Q: The target is a PTS EIIA type-2 domain-containing protein from Chromatiales, and the binder is a nanobody.

Target sequence: MNISEILEPGRVLGNVEARSKKRALEILSELLGHAGEECVANDIFENLVQREKLGCTALGRGVAVPHGRSPGLSGPAAAFVKLHEPVDFDAADGERVDLIFGLLVPEETTENQSAALADVTRLMADATLRGSLREATSSSTLYQLLADAADRLTT

Starting nanobody: QVQLQESGGGLVQAGGSLRLSCAASGNIDIFNAMGWYRQAPGKEREFVAGITDGGITGYADSVKGRFTISRDNAKNTVYLQMNSLKPEDTAVYYCAVSAFANARIFPDEPYWGQGTQVTVSS

Predicted starting complex, target first:
């Protein structure tokens, strides 16, 4: 699955204020859902929280990849949030997180999540990309950086 | 591709010890945690122990105090020292690696080894 095909500009948000993991997941859930449909965002939030209860989704280097399934989606979806200040994400090493890449698959899809998760992990392993994301001052620049990097992984 | 090579399994009397090893190679630069799962006949795989790059460990309750996990980051190798073995420890032990910074490794993300048999006779 190509990440650039499931990441839309409207689901990339920079300079986000969130003082807790819970608040960050709430914001991410709203981005992954449809605007104005709170029941869909609430279902997404519950699914992300249930996955986090099994253990944190921090990758290190200030990155987390919250992920799960949602019955409210017609296809796979991704969202990205850059926090203004890093937040505790329950990582075993105590490393805090400011770059959050959310991934959601429809509840009926069983095999896409592992491949998409591996691709996001490869994308976020790029230290140059992480540096560029942290220097970016607009959500549109964040989107372009992510889309360009995702396209390079598939070529 | 990630390749995981387990070794150290075998047959041992109850109360005895074994030391398992797992060496990781290939495209491993994105992994944060290494550890062990086990699967007894007719049961699902269960978490045993894990260790992060930074040396933070996690253990299943059933093995705490008896098993010790350690890691050599230069060799990308994880070790499981198993002491005071019981017949209920009999299982195939699988090496696992994960990208997440969590000492408890999840079943839905890790790459798995082929497994090594541990048999504890009563």
């Amino acid at each position: 699955m190509n990440i650039s095909e499931i990441l839309e500009p409207g689901r990339v948000l920079g300079n986000v204020e969130a003082r807790s993991k819970k608040r960050a997941l709430e914001i991410l859930s709203e981005l992954l859902g449809h605007a104005g449909e709170e029941c869909v965002a609430n279902d997404i939030f519950e699914n992300l929280v249930q996955r986090e209860k099994l253990g944190c989704t921090a990758l290190g280097r200030g990155v987390a990849v919250p992920h799960g399934r949602s019955p409210g989606l017609s296809g796979p979806a991704a969202a990205f949030v850059k926090l203004h200040e890093p937040v505790d994400f329950d990582a075993a090493d105590g490393e805090r997180v400011d770059l959050i890449f959310g991934l959601l698959v429809p509840e009926e899809t069983t095999e896409n999540q592992s491949a998409a998760l591996a691709d996001v992990t490869r994308l976020m392993a790029d230290a140059t990309l992480r540096g560029s994301l942290r220097e970016a001052t607009s959500s549109s620049t964040l989107y372009q950086l992510l889309a360009d990097a995702a396209d390079r992984l598939t070529t | 591709q990630v390749q995981l090579q387990e070794s150290g399994g075998g047959l041992v009397q109850a109360g005895g010890s074994l030391r398992l090893s797992c060496a990781a190679s290939g495209n491993i630069d994105i992994f944060n945690a290494m550890g062990w799962y086990r699967q007894a006949p007719g049961k699902e795989r269960e978490f045993v122990a894990g260790i992060t790059d930074g040396g933070i460990t996690g253990y299943a309750d059933s093995v705490k105090g008896r098993f010790t996990i350690s890691r050599d980051n230069a060799k990308n190798t994880v070790y499981l020292q198993m002491n005071s073995l019981k017949p209920e420890d009999t299982a195939v032990y699988y090496c696992a690696v994960s990208a997440f910074a969590n000492a408890r490794i999840f079943p839905d993300e890790p790459y798995w080894g082929q497994g090594t048999q541990v048999t504890v006779s009563s």

What is the site like?

A: It combines nonpolar residues, including Leu54, Leu59 and Leu117, with polar and charged ones such as Arg51, His67 and Ser114. Numbering runs sequentially along each chain, without an antibody scheme. Every structure and outcome here is computed, not measured.

Q: How does F106L, in the nanobody's CDR3 loop, look for binding?

A: Promising: predicted binding improves. Phe106 rests against target Arg51, Leu54 and Gly55, and the smaller leucine keeps the first two. The nanobody shifts, bringing its Ala99, Phe100 and Tyr111 against target Thr121, Val65 and Ala118, respectively. These gains may outweigh the loss of Ile56's contact with target Ala92 and Ala101's backbone hydrogen bonds to target Ala58 and Ala92. This mutant becomes the parent sequence.

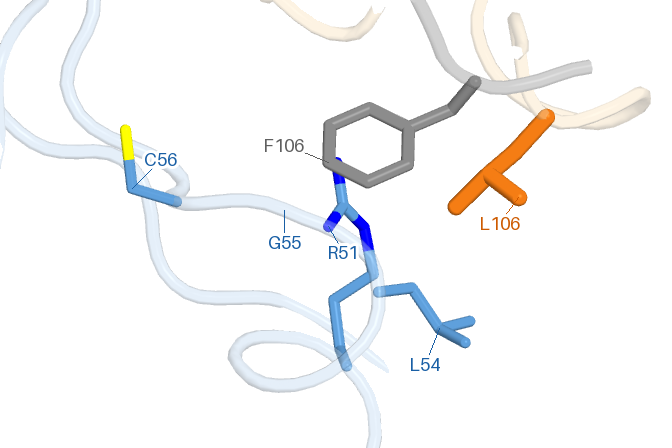
F106L, with the old side chain gray, the new one orange, and target Arg51, Leu54, Gly55 and Cys56 blue. In every panel, a dashed line is a polar contact in that particular model; a bond that most other predictions lack is treated as absent in the text.

Q: Does P110R, in CDR3, weaken binding?

A: Yes, severely, according to the prediction. Pro110 only grazes target Ser114, and with arginine no reliable complex emerges. A long, positive side chain may not fit here.

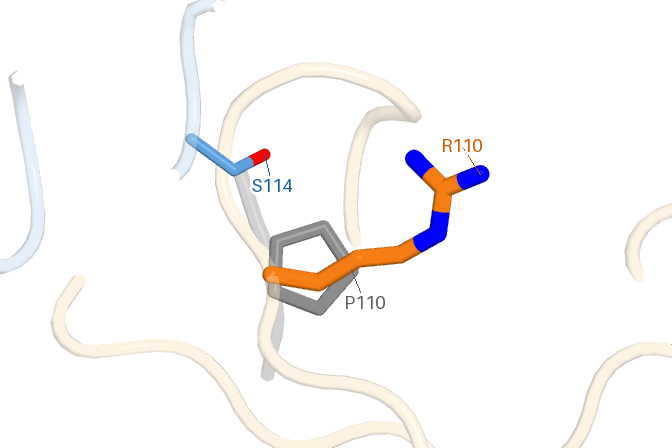
P110R beside target Ser114.

Q: Is complex formation favoured or disfavoured by I28D, in CDR1?

A: Neither; predicted formation is about the same. Ile28 leans on target Arg122, while aspartate makes no lasting contact despite its complementary charge. That packing seems dispensable, and the parent sequence stays unchanged.

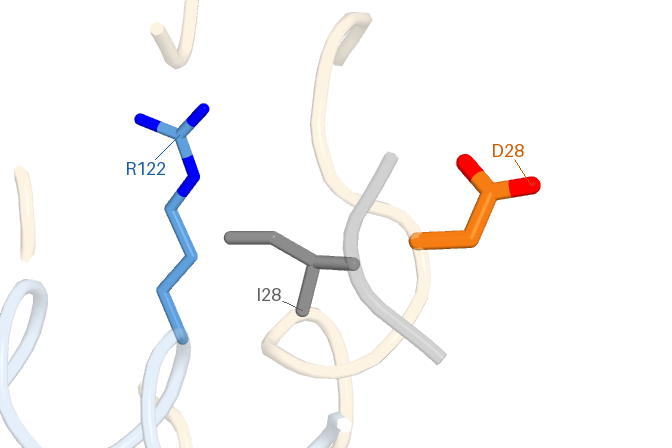
I28D beside target Arg122.

Q: Say what E109A, in CDR3, does to the interaction.

A: It loosens the modelled interaction. Glu109 forms a salt bridge with target Arg51 and a hydrogen bond to His67; alanine offers only a backbone hydrogen bond to target Ser114. Nanobody Asp108 takes over both of glutamate's partners and touches target Leu117, but gives up a backbone bond to Ser114. The neighbouring acid seems an incomplete replacement.

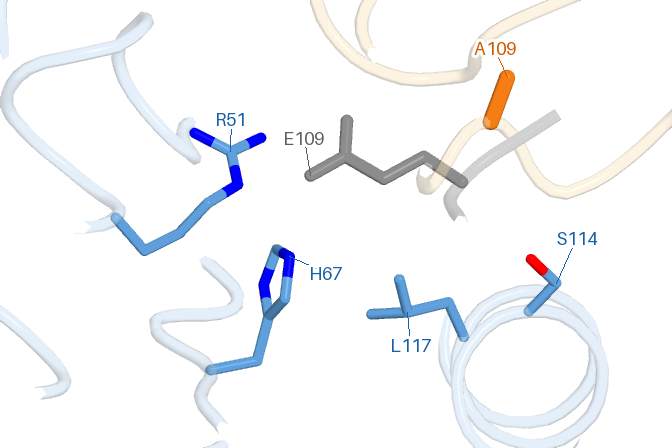
E109A with target Arg51, His67, Ser114 and Leu117.

Q: Is D108Q, next door, harmful or helpful?

A: Harmful, the prediction suggests. Asp108 hydrogen-bonds through its backbone to target Ser114, whereas the mutant cannot be placed with confidence. Glutamine has the same backbone, so those contacts do not explain the loss.

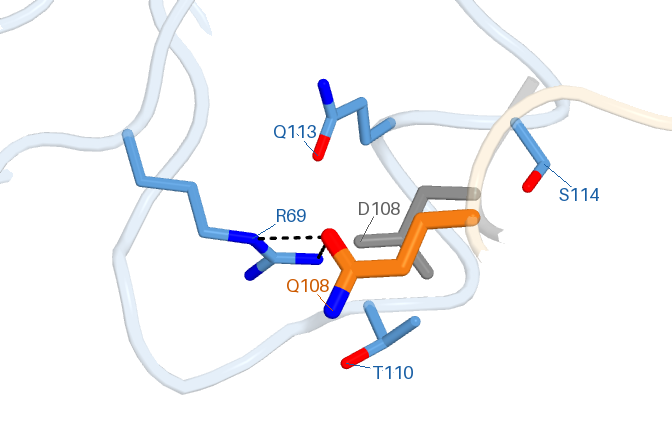
D108Q with target Arg69, Thr110, Gln113 and Ser114.

Q: Predict the direction in which N102F, in CDR3, shifts affinity.

A: Downward; expected affinity drops sharply. Asn102 lies against target Gly55, and phenylalanine leaves the binding arrangement uncertain. So close to the target's backbone, there may be no room for a ring.

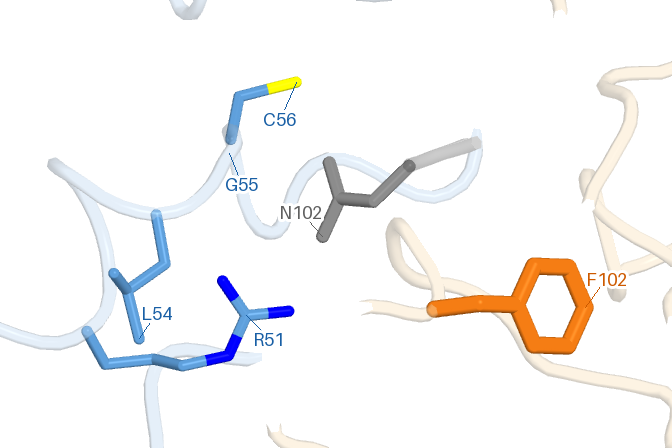
N102F laid onto the parent's pose, with target Arg51, Leu54, Gly55 and Cys56.

Q: How does L106W look for binding?

A: Poor; predicted binding deteriorates. Leu106 nestles against target Arg51 and Leu54, but tryptophan yields no dependable pose. Since leucine also beats phenylalanine, this spot seems to prefer a moderate aliphatic side chain to an aromatic one.

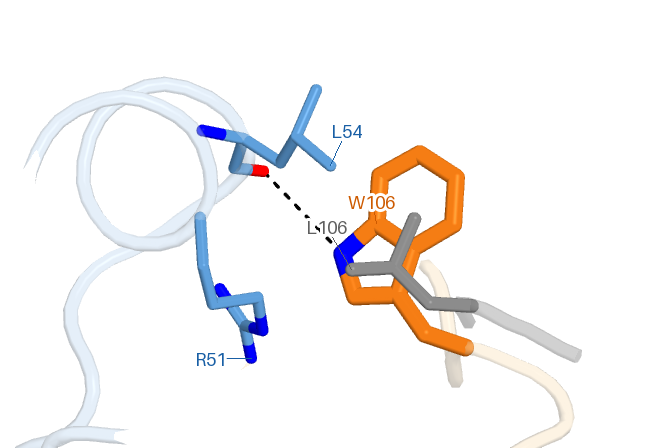
L106W beside target Arg51 and Leu54.

Q: Does F100Q, in CDR3, weaken binding?

A: Yes, computed binding is far weaker. Phe100 sits among target Thr57, Leu59, Val65, His67 and Leu117, while the mutant finds no convincing placement. A flexible, polar amide probably cannot cover this largely nonpolar patch as the ring does.

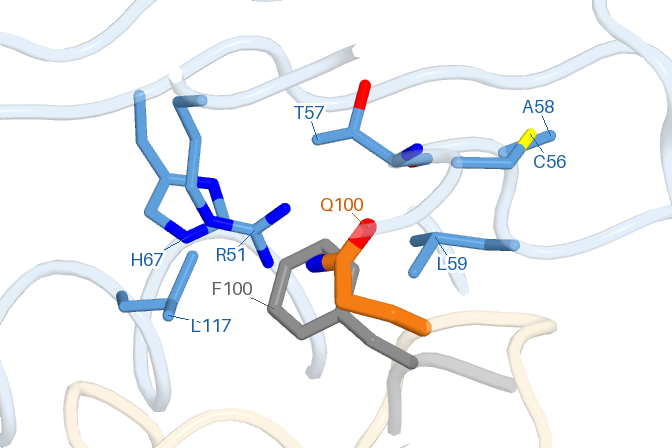
F100Q with target residues including Thr57, Leu59, His67 and Leu117.

Q: Is complex formation favoured or disfavoured by N32M, in CDR1?

A: Disfavoured, in the prediction. Asn32 hydrogen-bonds to the backbone of target Leu59, whereas methionine merely brushes target Ala92. Losing the amide's bond with little packing in return is the likely cost.

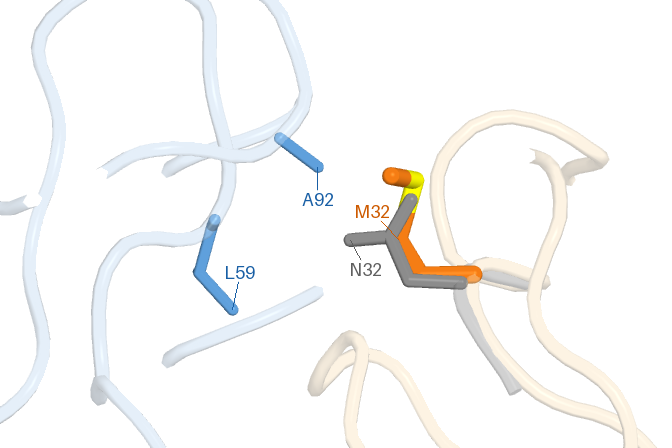
N32M with target Leu59 and Ala92.

Q: Say what A99H, in CDR3, does to the interaction.

A: It greatly loosens the predicted interaction. Ala99 touches target Thr121, and with histidine there is no trustworthy pose. The ring may be too bulky or too polar for this space.

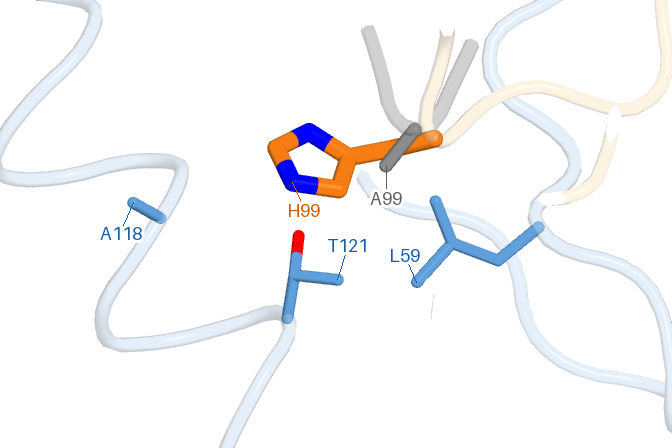
A99H with target Leu59, Ala118 and Thr121.

Q: Is Y111N, in CDR3, harmful or helpful?

A: Harmful, as modelled. Tyr111 rests on target Ala118, but asparagine finds no stable partner. The nanobody shifts, regaining Ile56's contact with target Ala92 and Ala101's original backbone bonds. Meanwhile its Phe100 loses target Val65, and its Glu109 loses target Arg51 and His67. Tyrosine may therefore help hold the more favourable orientation.

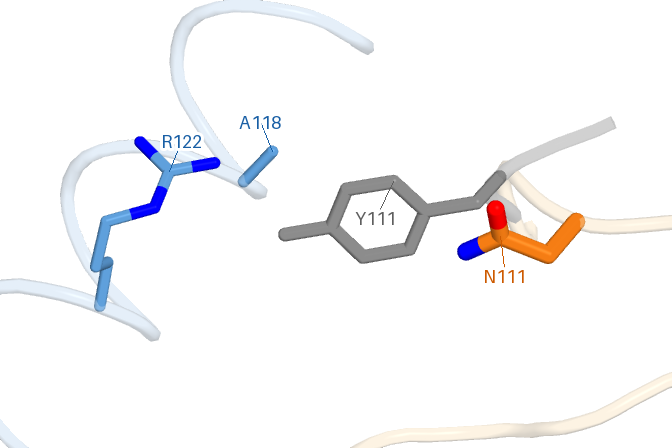
Y111N with target Ala118 and Arg122.

Q: Which way does P110A shift affinity?

A: Upward; predicted affinity rises greatly. Where proline skims target Ser114, alanine's backbone hydrogen-bonds to both Asn112 and Ser114. Nanobody Pro107 gains a backbone bond to target Asn112 too. Nanobody Asp108 also meets Asn112, and trades a backbone bond to target Ser114 for one to Gln113. Removing proline's ring frees a backbone NH and may let the loop settle. Arginine frees that NH as well, so small size probably matters. This mutant, carrying F106L and P110A, becomes the parent sequence.

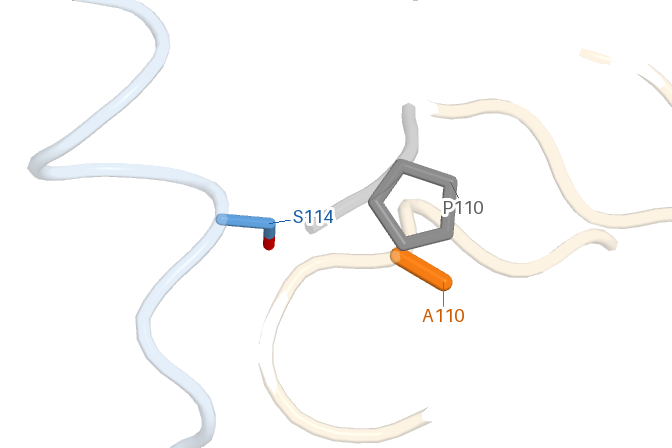
P110A beside target Ser114.

Q: How does A99V look for binding?

A: Very promising: computed binding improves a great deal. In the current parent sequence, Ala99 hardly reaches target Leu59 and Thr121, while valine packs against both. Nanobody Asn27 gains a backbone hydrogen bond to target Arg122, Ile30 settles against that arginine, and Glu109 meets target Leu117. Valine seems to fill a small nonpolar gap that histidine does not suit. The substitution joins the parent sequence.

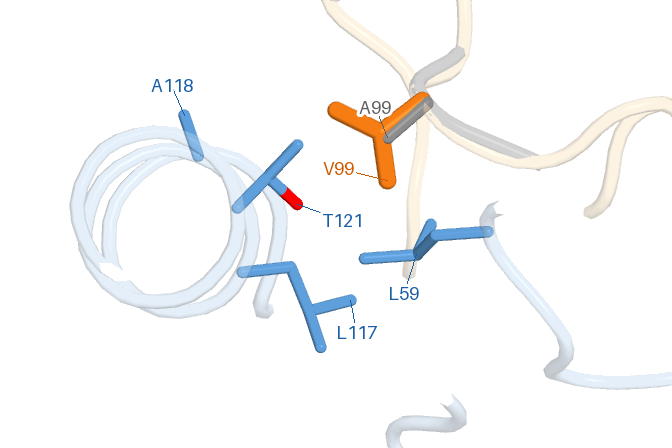
A99V with target Leu59, Leu117, Ala118 and Thr121.

Q: Does D108G weaken binding?

A: Yes, it is predicted to. Asp108 now forms a salt bridge with target Arg69, touches Asn112, and hydrogen-bonds to Gln113 through both side chain and backbone. Glycine keeps only the backbone bond, suggesting that the acidic side chain contributes. Extra flexibility may add to the cost.

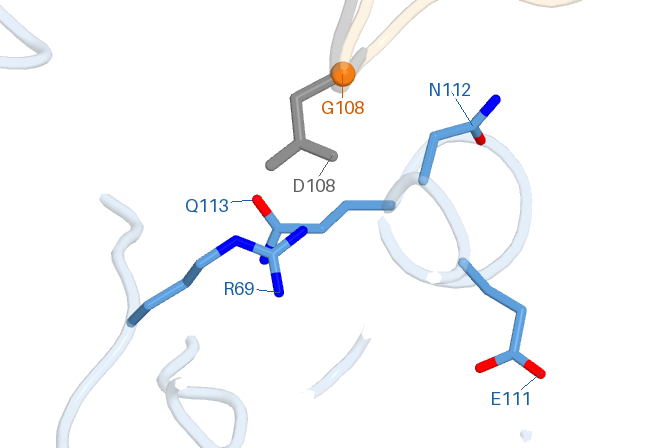
D108G with target Arg69, Glu111, Asn112 and Gln113.

Q: Is complex formation favoured or disfavoured by F100R?

A: Strongly disfavoured, in the prediction. Arginine hydrogen-bonds to the backbone of target Cys56, but forfeits the ring's packing around target Leu59, Val65 and Leu117 and brings positive charge near target Arg51. Nanobody Val99 also loses target Leu59, and Asn102 loses target Gly55. Since neutral glutamine fares badly too, lost nonpolar packing is the likely shared cause, with repulsion perhaps adding to it.

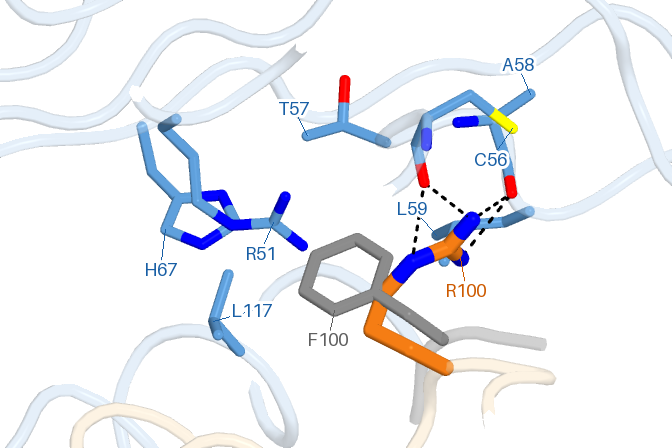
F100R with target residues including Arg51, Cys56, Leu59 and Leu117.

Q: Which design comes out best overall?

A: The one combining A99V, F106L and P110A, all in CDR3. It is predicted to bind far better than the starting nanobody, and its interface is modelled with confidence.

Its sequence: QVQLQESGGGLVQAGGSLRLSCAASGNIDIFNAMGWYRQAPGKEREFVAGITDGGITGYADSVKGRFTISRDNAKNTVYLQMNSLKPEDTAVYYCAVSVFANARILPDEAYWGQGTQVTVSS

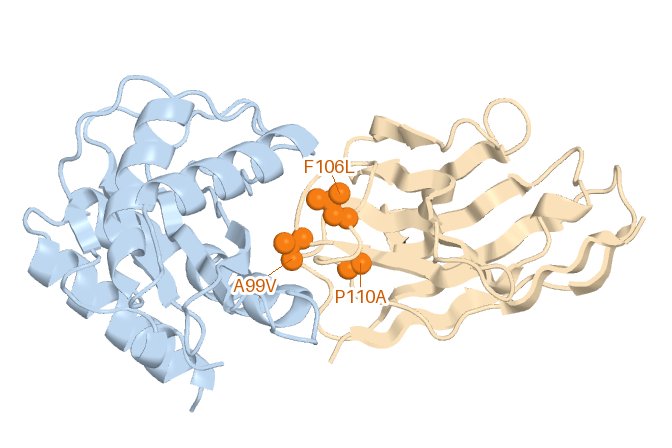
The whole final complex, with the target pale blue, the nanobody pale orange, and side chains that differ from the start as orange spheres.

Q: What does this target want from a binder?

A: The predictions favour an interface carried mainly by CDR3, with nonpolar side chains matched in size to their spaces. Nanobody Phe100 covers the patch around target Leu59, Val65 and Leu117, with compact Val99 beside it. Leu106 lies against target Arg51 and Leu54, and Tyr111 against target Ser114 and Ala118.

Around that core, they favour acids at nanobody positions 108 and 109, facing target Arg69 and Arg51, and a small residue at 110 whose backbone can bond to target Asn112. Asparagine is preferred to the nonpolar replacements at 102 and 32, although Asn32's bond is not among the final design's contacts.

They argue against polar or positive side chains at 100, aromatic rings at 99, 102 and 106, proline or arginine at 110, and giving up either acid or Tyr111.